The target is phenylalanyl-tRNA synthetase subunit alpha from Flavobacteriaceae.

Target sequence: MKKDIQIPKVEEVYVAVVNEFNKVHQTQDWNAYIINNKDVDLDTVLIVSKGYSESKETPVMRHTLKMLPARSFAKIEFMPDELLALNNEFKITFFEGNTMFDKTYLFRKNTINKNALQTIPLMQERGVLVK

Starting minibinder: QPPPRQAPAPEVEIELRLPSGRTFRGRLTLDFDGDKARIGEFRFWPDDGDDDEDDEDYQEAFRRIRRVAERYARAYGVRFRIVR

Folding the sequences together gives this model.
């Protein structure tokens, strides 16, 4: 029998697609980040990403972090132009102590672009944010 | 309050299920020397163990999963080699 469990809300954890300079390739790149804007660490972070449209699906990527510290961020992946033309879904699972959290962040196709740039919490670079 | 910091690179696995129902996997392991990545190792395999490299499913899955691995490696400015 299942014990009654409160459904936890995810607050102060975001996904952003940031526009930043890549020194190695000398290009302006779009990179996805997870942002921990909380004052507590996130444990056992799993990030599952997939791009899709009516006619295409990308392979599924699974990123695992042992921990994402309070007030920090981590790079997830580079997003080339072909990915920006797709819907991009990031499903994130993590723990705070014994409580598991789960949230899906969706960037609809063609919404990641220079006209949508905004300030991103904890970062100097600008990007497109999903809360 | 300490300044925000970037966490270390995550470990990555890649999964692709084709219309045929076959599933293929890739894993990219990065080897870092201090703050600099040296060269990663990329492994690729079918879940069913049928590694006929001439098969169309095998070739398509390899191409698509390798391209995803290249995107991850680009994010960290690294290269990788294929390990059998």
């Amino acid at each position: 029998m299942k014990k009654d469990i409160q459904i936890p809300k995810v607050e102060e954890v975001y996904v952003a697609v940031v526009n930043e300079f890549n020194k190695v390739h000398q290009t302006q790149d779009w990179n996805a980040y997870i942002i921990n804007n909380k004052d507590v660490d996130l444990d056992t972070v799993l990030i599952v990403s997939k791009g899709y449209s009516e006619s295409k699906e990308t392979p599924v990527m699974r990123h695992t972090l042992k921990m994402l510290p309070a007030r920090s961020f981590a790079k997830i992946e580079f997003m080339p132009d072909e990915l920006l033309a797709l819907n991009n879904e990031f499903k994130i699972t993590f723990f705070e102590g014994n409580t598991m959290f789960d949230k899906t962040y969706l960037f609809r196709k063609n919404t990641i672009n220079k006209n949508a740039l905004q300030t991103i919490p904890l970062m100097q670079e600008r990007g497109v944010l999903v809360k | 309050q300490p300044p925000p910091r970037q966490a270390p690179a995550p470990e990555v696995e890649i999964e692709l299920r084709l219309p045929s129902g076959r599933t293929f996997r890739g894993r990219l392991t990065l080897d870092f020397d201090g703050d600099k990545a040296r060269i990663g190792e990329f492994r690729f395999w079918p879940d069913d163990g049928d590694d006929d490299e001439d098969d169309e499913d095998y070739q398509e899955a390899f191409r698509r999963i390798r391209r995803v691995a290249e995107r991850y490696a680009r994010a960290y400015g690294v290269r990788f080699r294929i390990v059998r």

All structures and binding outcomes here are computed predictions, not measurements.

What does Arg5Val do in the binder's first strand? Arg5 rests against target Pro69 and shares a backbone hydrogen bond with target Phe73. The predicted effect is neutral, so the starting design remains the current lead. Valine keeps the Pro69 contact and adds target Ser72 but loses the hydrogen bond, changes that may cancel out.

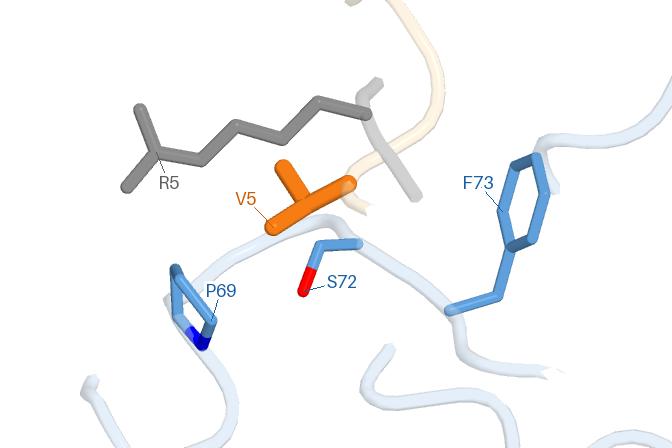
Arg5Val near target Pro69, Ser72 and Phe73, with the old side chain gray, the new one orange and target residues blue. The close-ups each come from a single predicted structure, whose polar contacts are dashed; the text goes by what most predictions agree on, which may be fewer bonds.

How about Ala7Val, further along that strand? Ala7 holds target Phe73 through a backbone hydrogen bond. Here the predicted effect is positive, and this design becomes the current lead. Valine preserves the bond and reaches target Leu68 and Pro69. Its branched, nonpolar side chain suits a strand and probably covers this patch better, although binder Pro4 and Pro10 lose some packing.

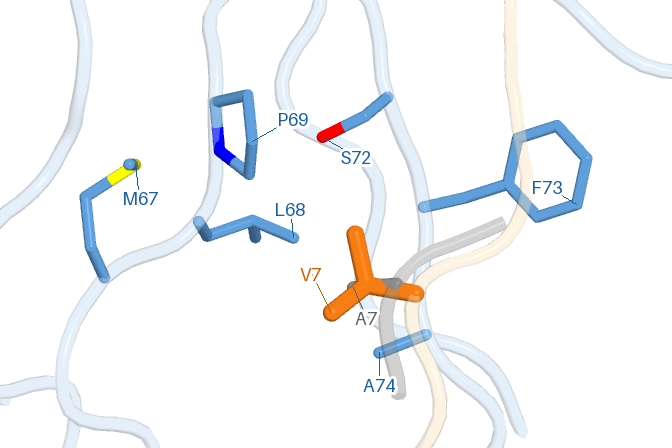
Ala7Val beside target Leu68, Pro69 and Phe73.

What happens with Arg71Asn in the binder's helix? The arginine forms a salt bridge with target Glu77 and lies against Phe78, Pro80 and Leu83. The predicted effect is negative. Asparagine retains target Phe78 and Pro80 but gives up the salt bridge and Leu83, which likely explains the cost in this setting.

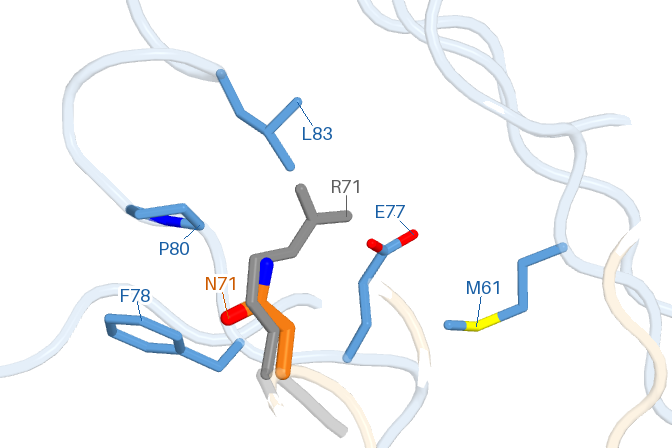
Arg71Asn with target Glu77, Phe78, Pro80 and Leu83.

How does the loop after the first strand respond to Ala9Glu? Binder Ala9 only grazes target Leu65 and Lys75. The replacement has a negative predicted effect. Glutamate brushes target Thr64, Leu65 and Lys66, while binder Arg5 loses its backbone bond to target Phe73. A charge may sit poorly here and disturb the neighboring strand.

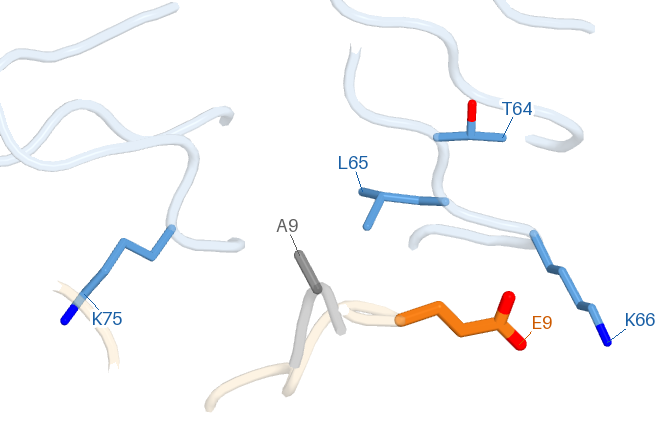
Ala9Glu near target Thr64, Leu65, Lys66 and Lys75.

What if Glu13Lys reverses a charge in the binder's second strand? Glu13 pairs its backbone with that of target Arg62. The predicted effect comes out negative. The pairing survives, but binder Tyr72 and Tyr76 lose packing against target Ile76 and Lys75, respectively. Repulsion between lysine and Arg62 is plausible, though the contacts do not establish it.

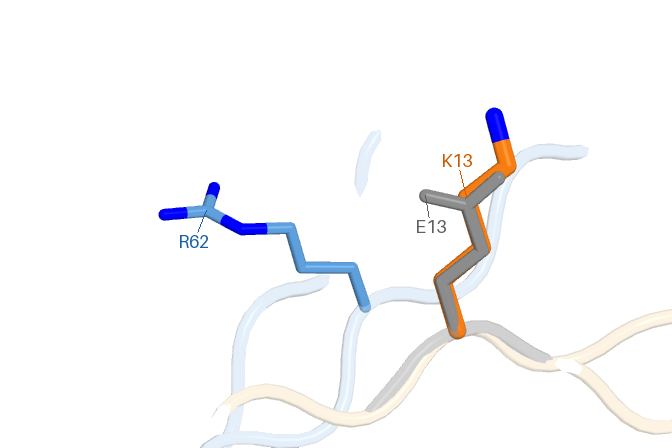
Glu13Lys next to target Arg62.

And Arg71Lys, which keeps the charge? The binder's arginine bridges to target Glu77 and touches Phe78, Pro80 and Leu83. The predicted effect is strongly negative. Lysine keeps only Pro80 from that set and forms a salt bridge with target Glu82 instead. Positive charge alone is apparently not enough, and leaving target Phe78 may be especially costly.

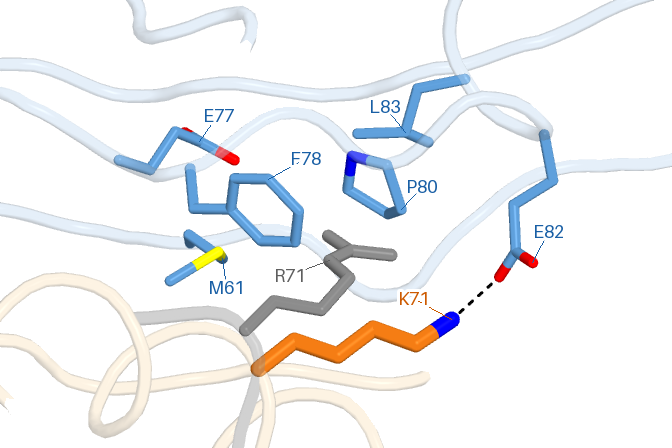
Arg71Lys among target Glu77, Phe78, Pro80 and Glu82.

What comes of the pair Gln1Lys/Arg71Val? Binder Gln1 has no lasting contact with the target, while binder Arg71 engages target Glu77, Phe78, Pro80 and Leu83. Together they have a negative predicted effect. Lys1 lands against the target's own Arg71, bringing like charges close, and Val71 keeps only Phe78 and Pro80. Either the repulsion or the lost contacts could be responsible.

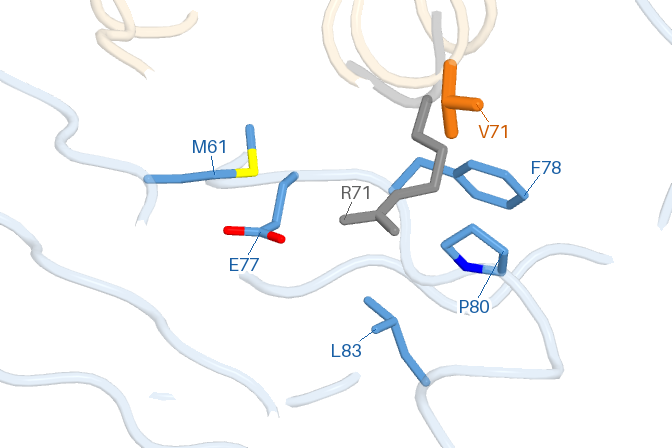
Arg71Val with target Glu77, Phe78, Pro80 and Leu83.

Does the extra carbon of Val68Leu matter? In the binder's helix, Val68 sits on target Pro59 and Met61. The predicted effect is large and negative. Leucine keeps Pro59 but not Met61, and binder Arg64 loses its hydrogen bond to the backbone of target Glu57. Since valine and leucine are both nonpolar, shape is the likely issue.

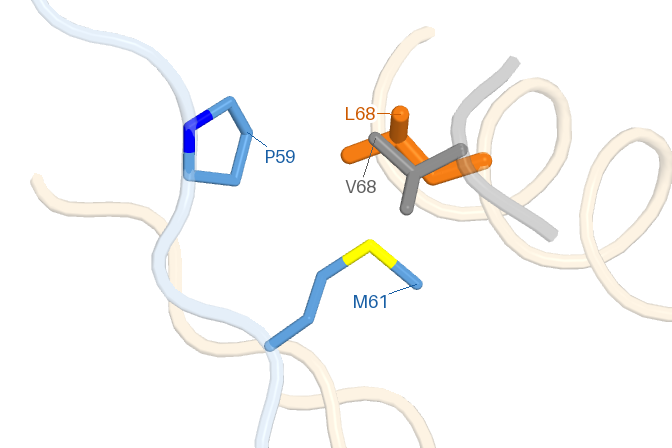
Val68Leu against target Pro59 and Met61.

What does Ile14Tyr bring to the binder's second strand? Ile14 makes only glancing contact with target Pro59, Val60 and Met61. This design's predicted effect is negative. Tyrosine settles against Met61, but the bond from binder Arg64 to target Glu57 disappears again. The ring may gain its contact by nudging the binder's helix aside.

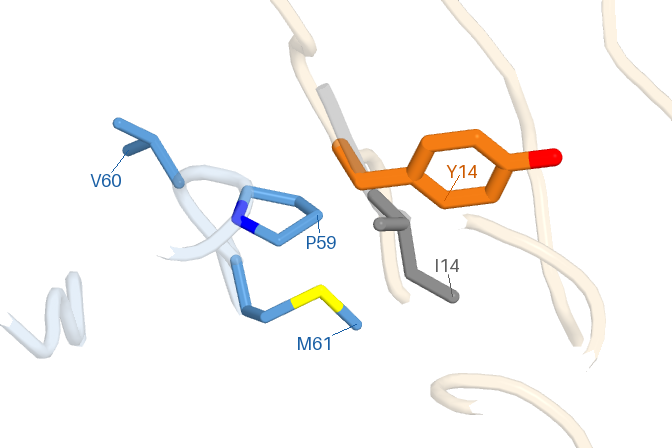
Ile14Tyr beside target Pro59, Val60 and Met61.

How does Val7Phe fare? Binder Val7 touches target Leu68 and Pro69 and bonds to the backbone of Phe73. The predicted effect is negative. Phenylalanine loses all of these and merely skims target Lys75, and binder Arg5 also lets go of target Phe73. The ring seems too large for the strands to stay paired.

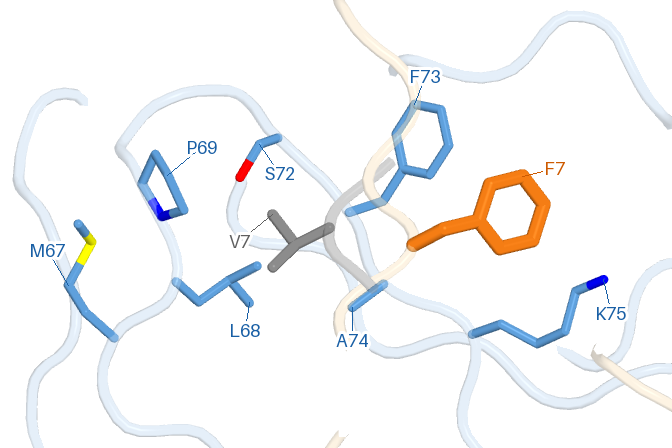
Val7Phe with target Leu68, Pro69, Phe73 and Lys75.

What about Gln6Leu, next door? Binder Gln6 lies against target Phe73. A negative effect is predicted. Leucine hardly reaches the aromatic ring, and no other contacts change. Glutamine's longer side chain, ending in a flat amide, may simply fit against it better.

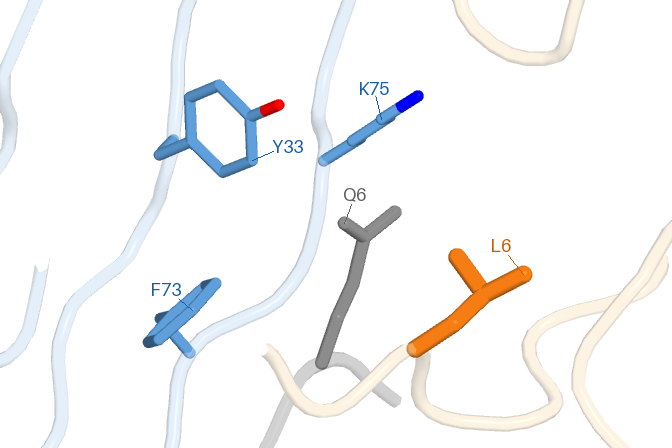
Gln6Leu near target Tyr33, Phe73 and Lys75.

Back in the loop, what does Ala9Ile do? Binder Ala9 is only just in reach of target Leu65 and Lys75. The predicted effect is positive, making Ala7Val/Ala9Ile the current lead. Isoleucine nestles against target His63, Leu65, Ala74 and Ile76. It appears to fill a largely nonpolar patch that alanine is too small to cover and glutamate too polar to suit.

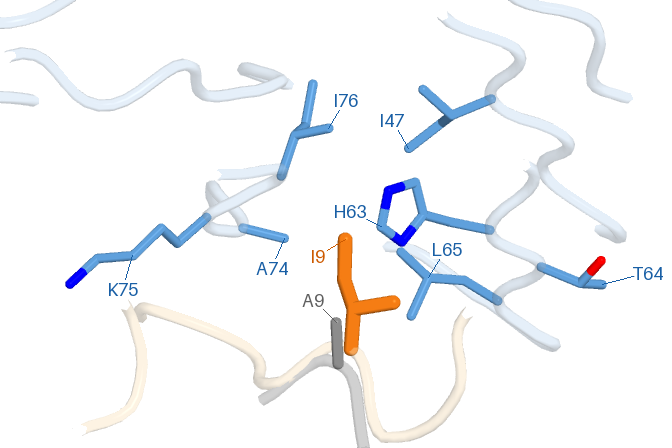
Ala9Ile among target His63, Leu65, Ala74 and Ile76.

Where does Ile9Tyr/Ala75Asp take the design? Binder Ile9 occupies that patch, while binder Ala75, in the helix, has a backbone hydrogen bond to target Lys75 and fits against Lys75, Glu77 and Phe78. The predicted effect is strongly negative. Tyr9 makes broad contact, including target Ile47 and a hydrogen bond to the Lys75 backbone. Asp75 forms a salt bridge with target Lys75 but packs only against Phe78, and binder Pro4 and Arg5 lose contacts. Tyrosine's bulk or an acid near target Glu77 might be at fault, but the pair cannot separate them.

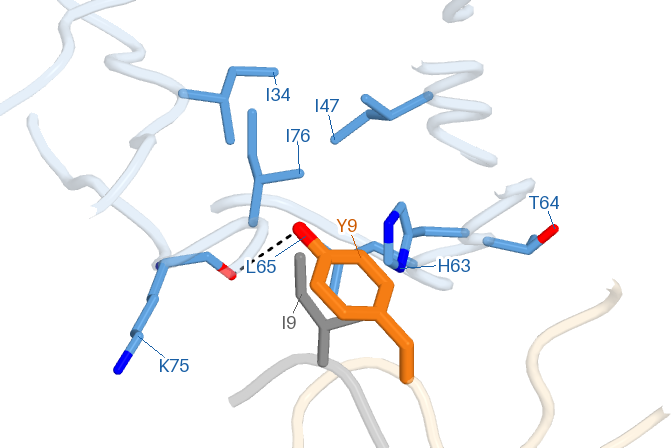
Ile9Tyr with target Ile47, His63, Leu65, Lys75 and Ile76.

What follows from Pro10Tyr in the same loop? Binder Pro10 lightly brushes target Leu65. The replacement has a large negative predicted effect. Tyrosine finds no stable partner, and binder Ile9 slips off target Ile76. Proline's rigid backbone may be what positions the loop, even though it offers little contact itself.

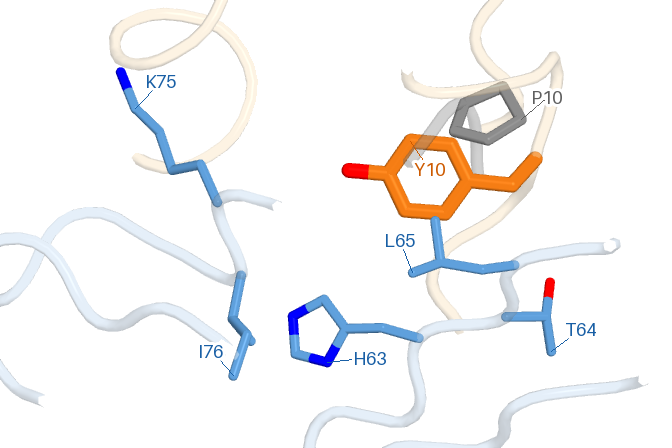
Pro10Tyr near target His63, Leu65 and Ile76.

How does Ile14Ala/Arg71Asn compare? In the current lead, binder Ile14 grazes target Pro59 and Val60, and binder Arg71 rests on target Phe78 and Pro80. The predicted effect is positive, and both replacements join the current lead. Asn71 keeps that packing and adds a backbone hydrogen bond with Phe78. Ala14 has little target contact, but binder Ile65 now meets target Pro59, perhaps because alanine lets the helix settle. The arginine had already lost its salt bridge to target Glu77, so asparagine may sacrifice less than before. Neither replacement can be credited alone.

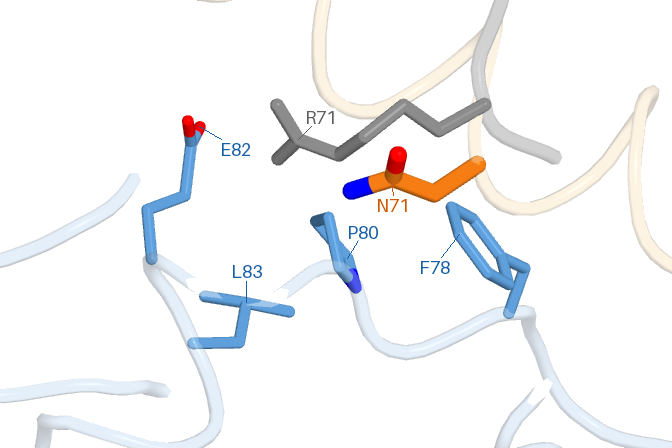
Arg71Asn beside target Phe78, Pro80, Glu82 and Leu83.

What does Glu15Val change in the second strand? Binder Glu15 shares a backbone hydrogen bond with target Val60. The predicted effect is negative, so the current lead stands. Valine keeps the bond, while distant binder Arg5 loses one to the backbone of target Arg71. The local contacts do not explain the result, though an acid may be preferred near target Arg62, its salt bridge partner in the starting design.

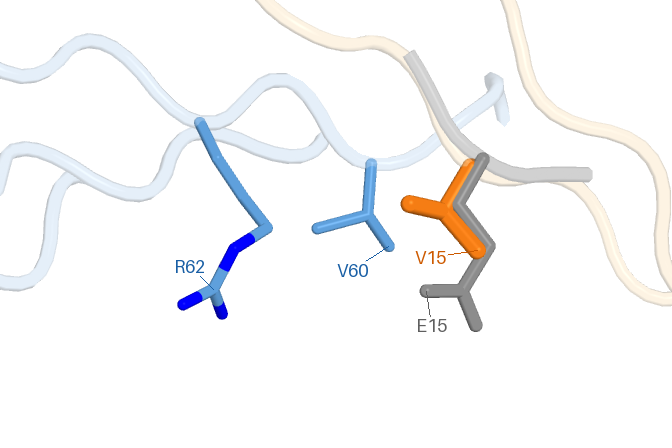
Glu15Val with target Val60 and Arg62.

The best design overall is Ala7Val/Ala9Ile/Ile14Ala/Arg71Asn. Its predicted effect relative to the start is strongly positive, and its interface is modelled with confidence.

Final sequence: QPPPRQVPIPEVEAELRLPSGRTFRGRLTLDFDGDKARIGEFRFWPDDGDDDEDDEDYQEAFRRIRRVAENYARAYGVRFRIVR

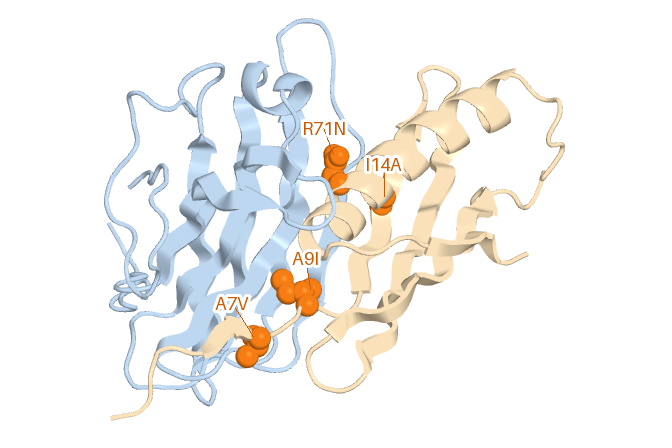
The final complex, with the target pale blue, the binder pale orange and side chains that differ from the start as orange spheres.

For this target, the predictions favor backbone pairing supported by closely fitted side chains. Binder positions 5 and 7 pair with target Phe73, and positions 13 and 15 with target Arg62 and Val60. Along that stretch of the binder, they favor glutamine at 6, branched nonpolar residues at 7 and 9 (valine and isoleucine), proline at 10, and glutamates at 13 and 15.

In the binder's helix, they favor a compact valine at 68 on target Pro59 and Met61, and a residue at 71 that stays on target Phe78, with asparagine coming out ahead only alongside binder Ile9 and Ala14. Binder Tyr72, Arg74, Ala75 and Tyr76 also carry the modelled interface, though none is varied alone. The choices to avoid in the binder are aromatic rings at 7, 10 and 14, leucine at 6 or 68, glutamate at 9, valine at 15, and lysine at 13 or 71.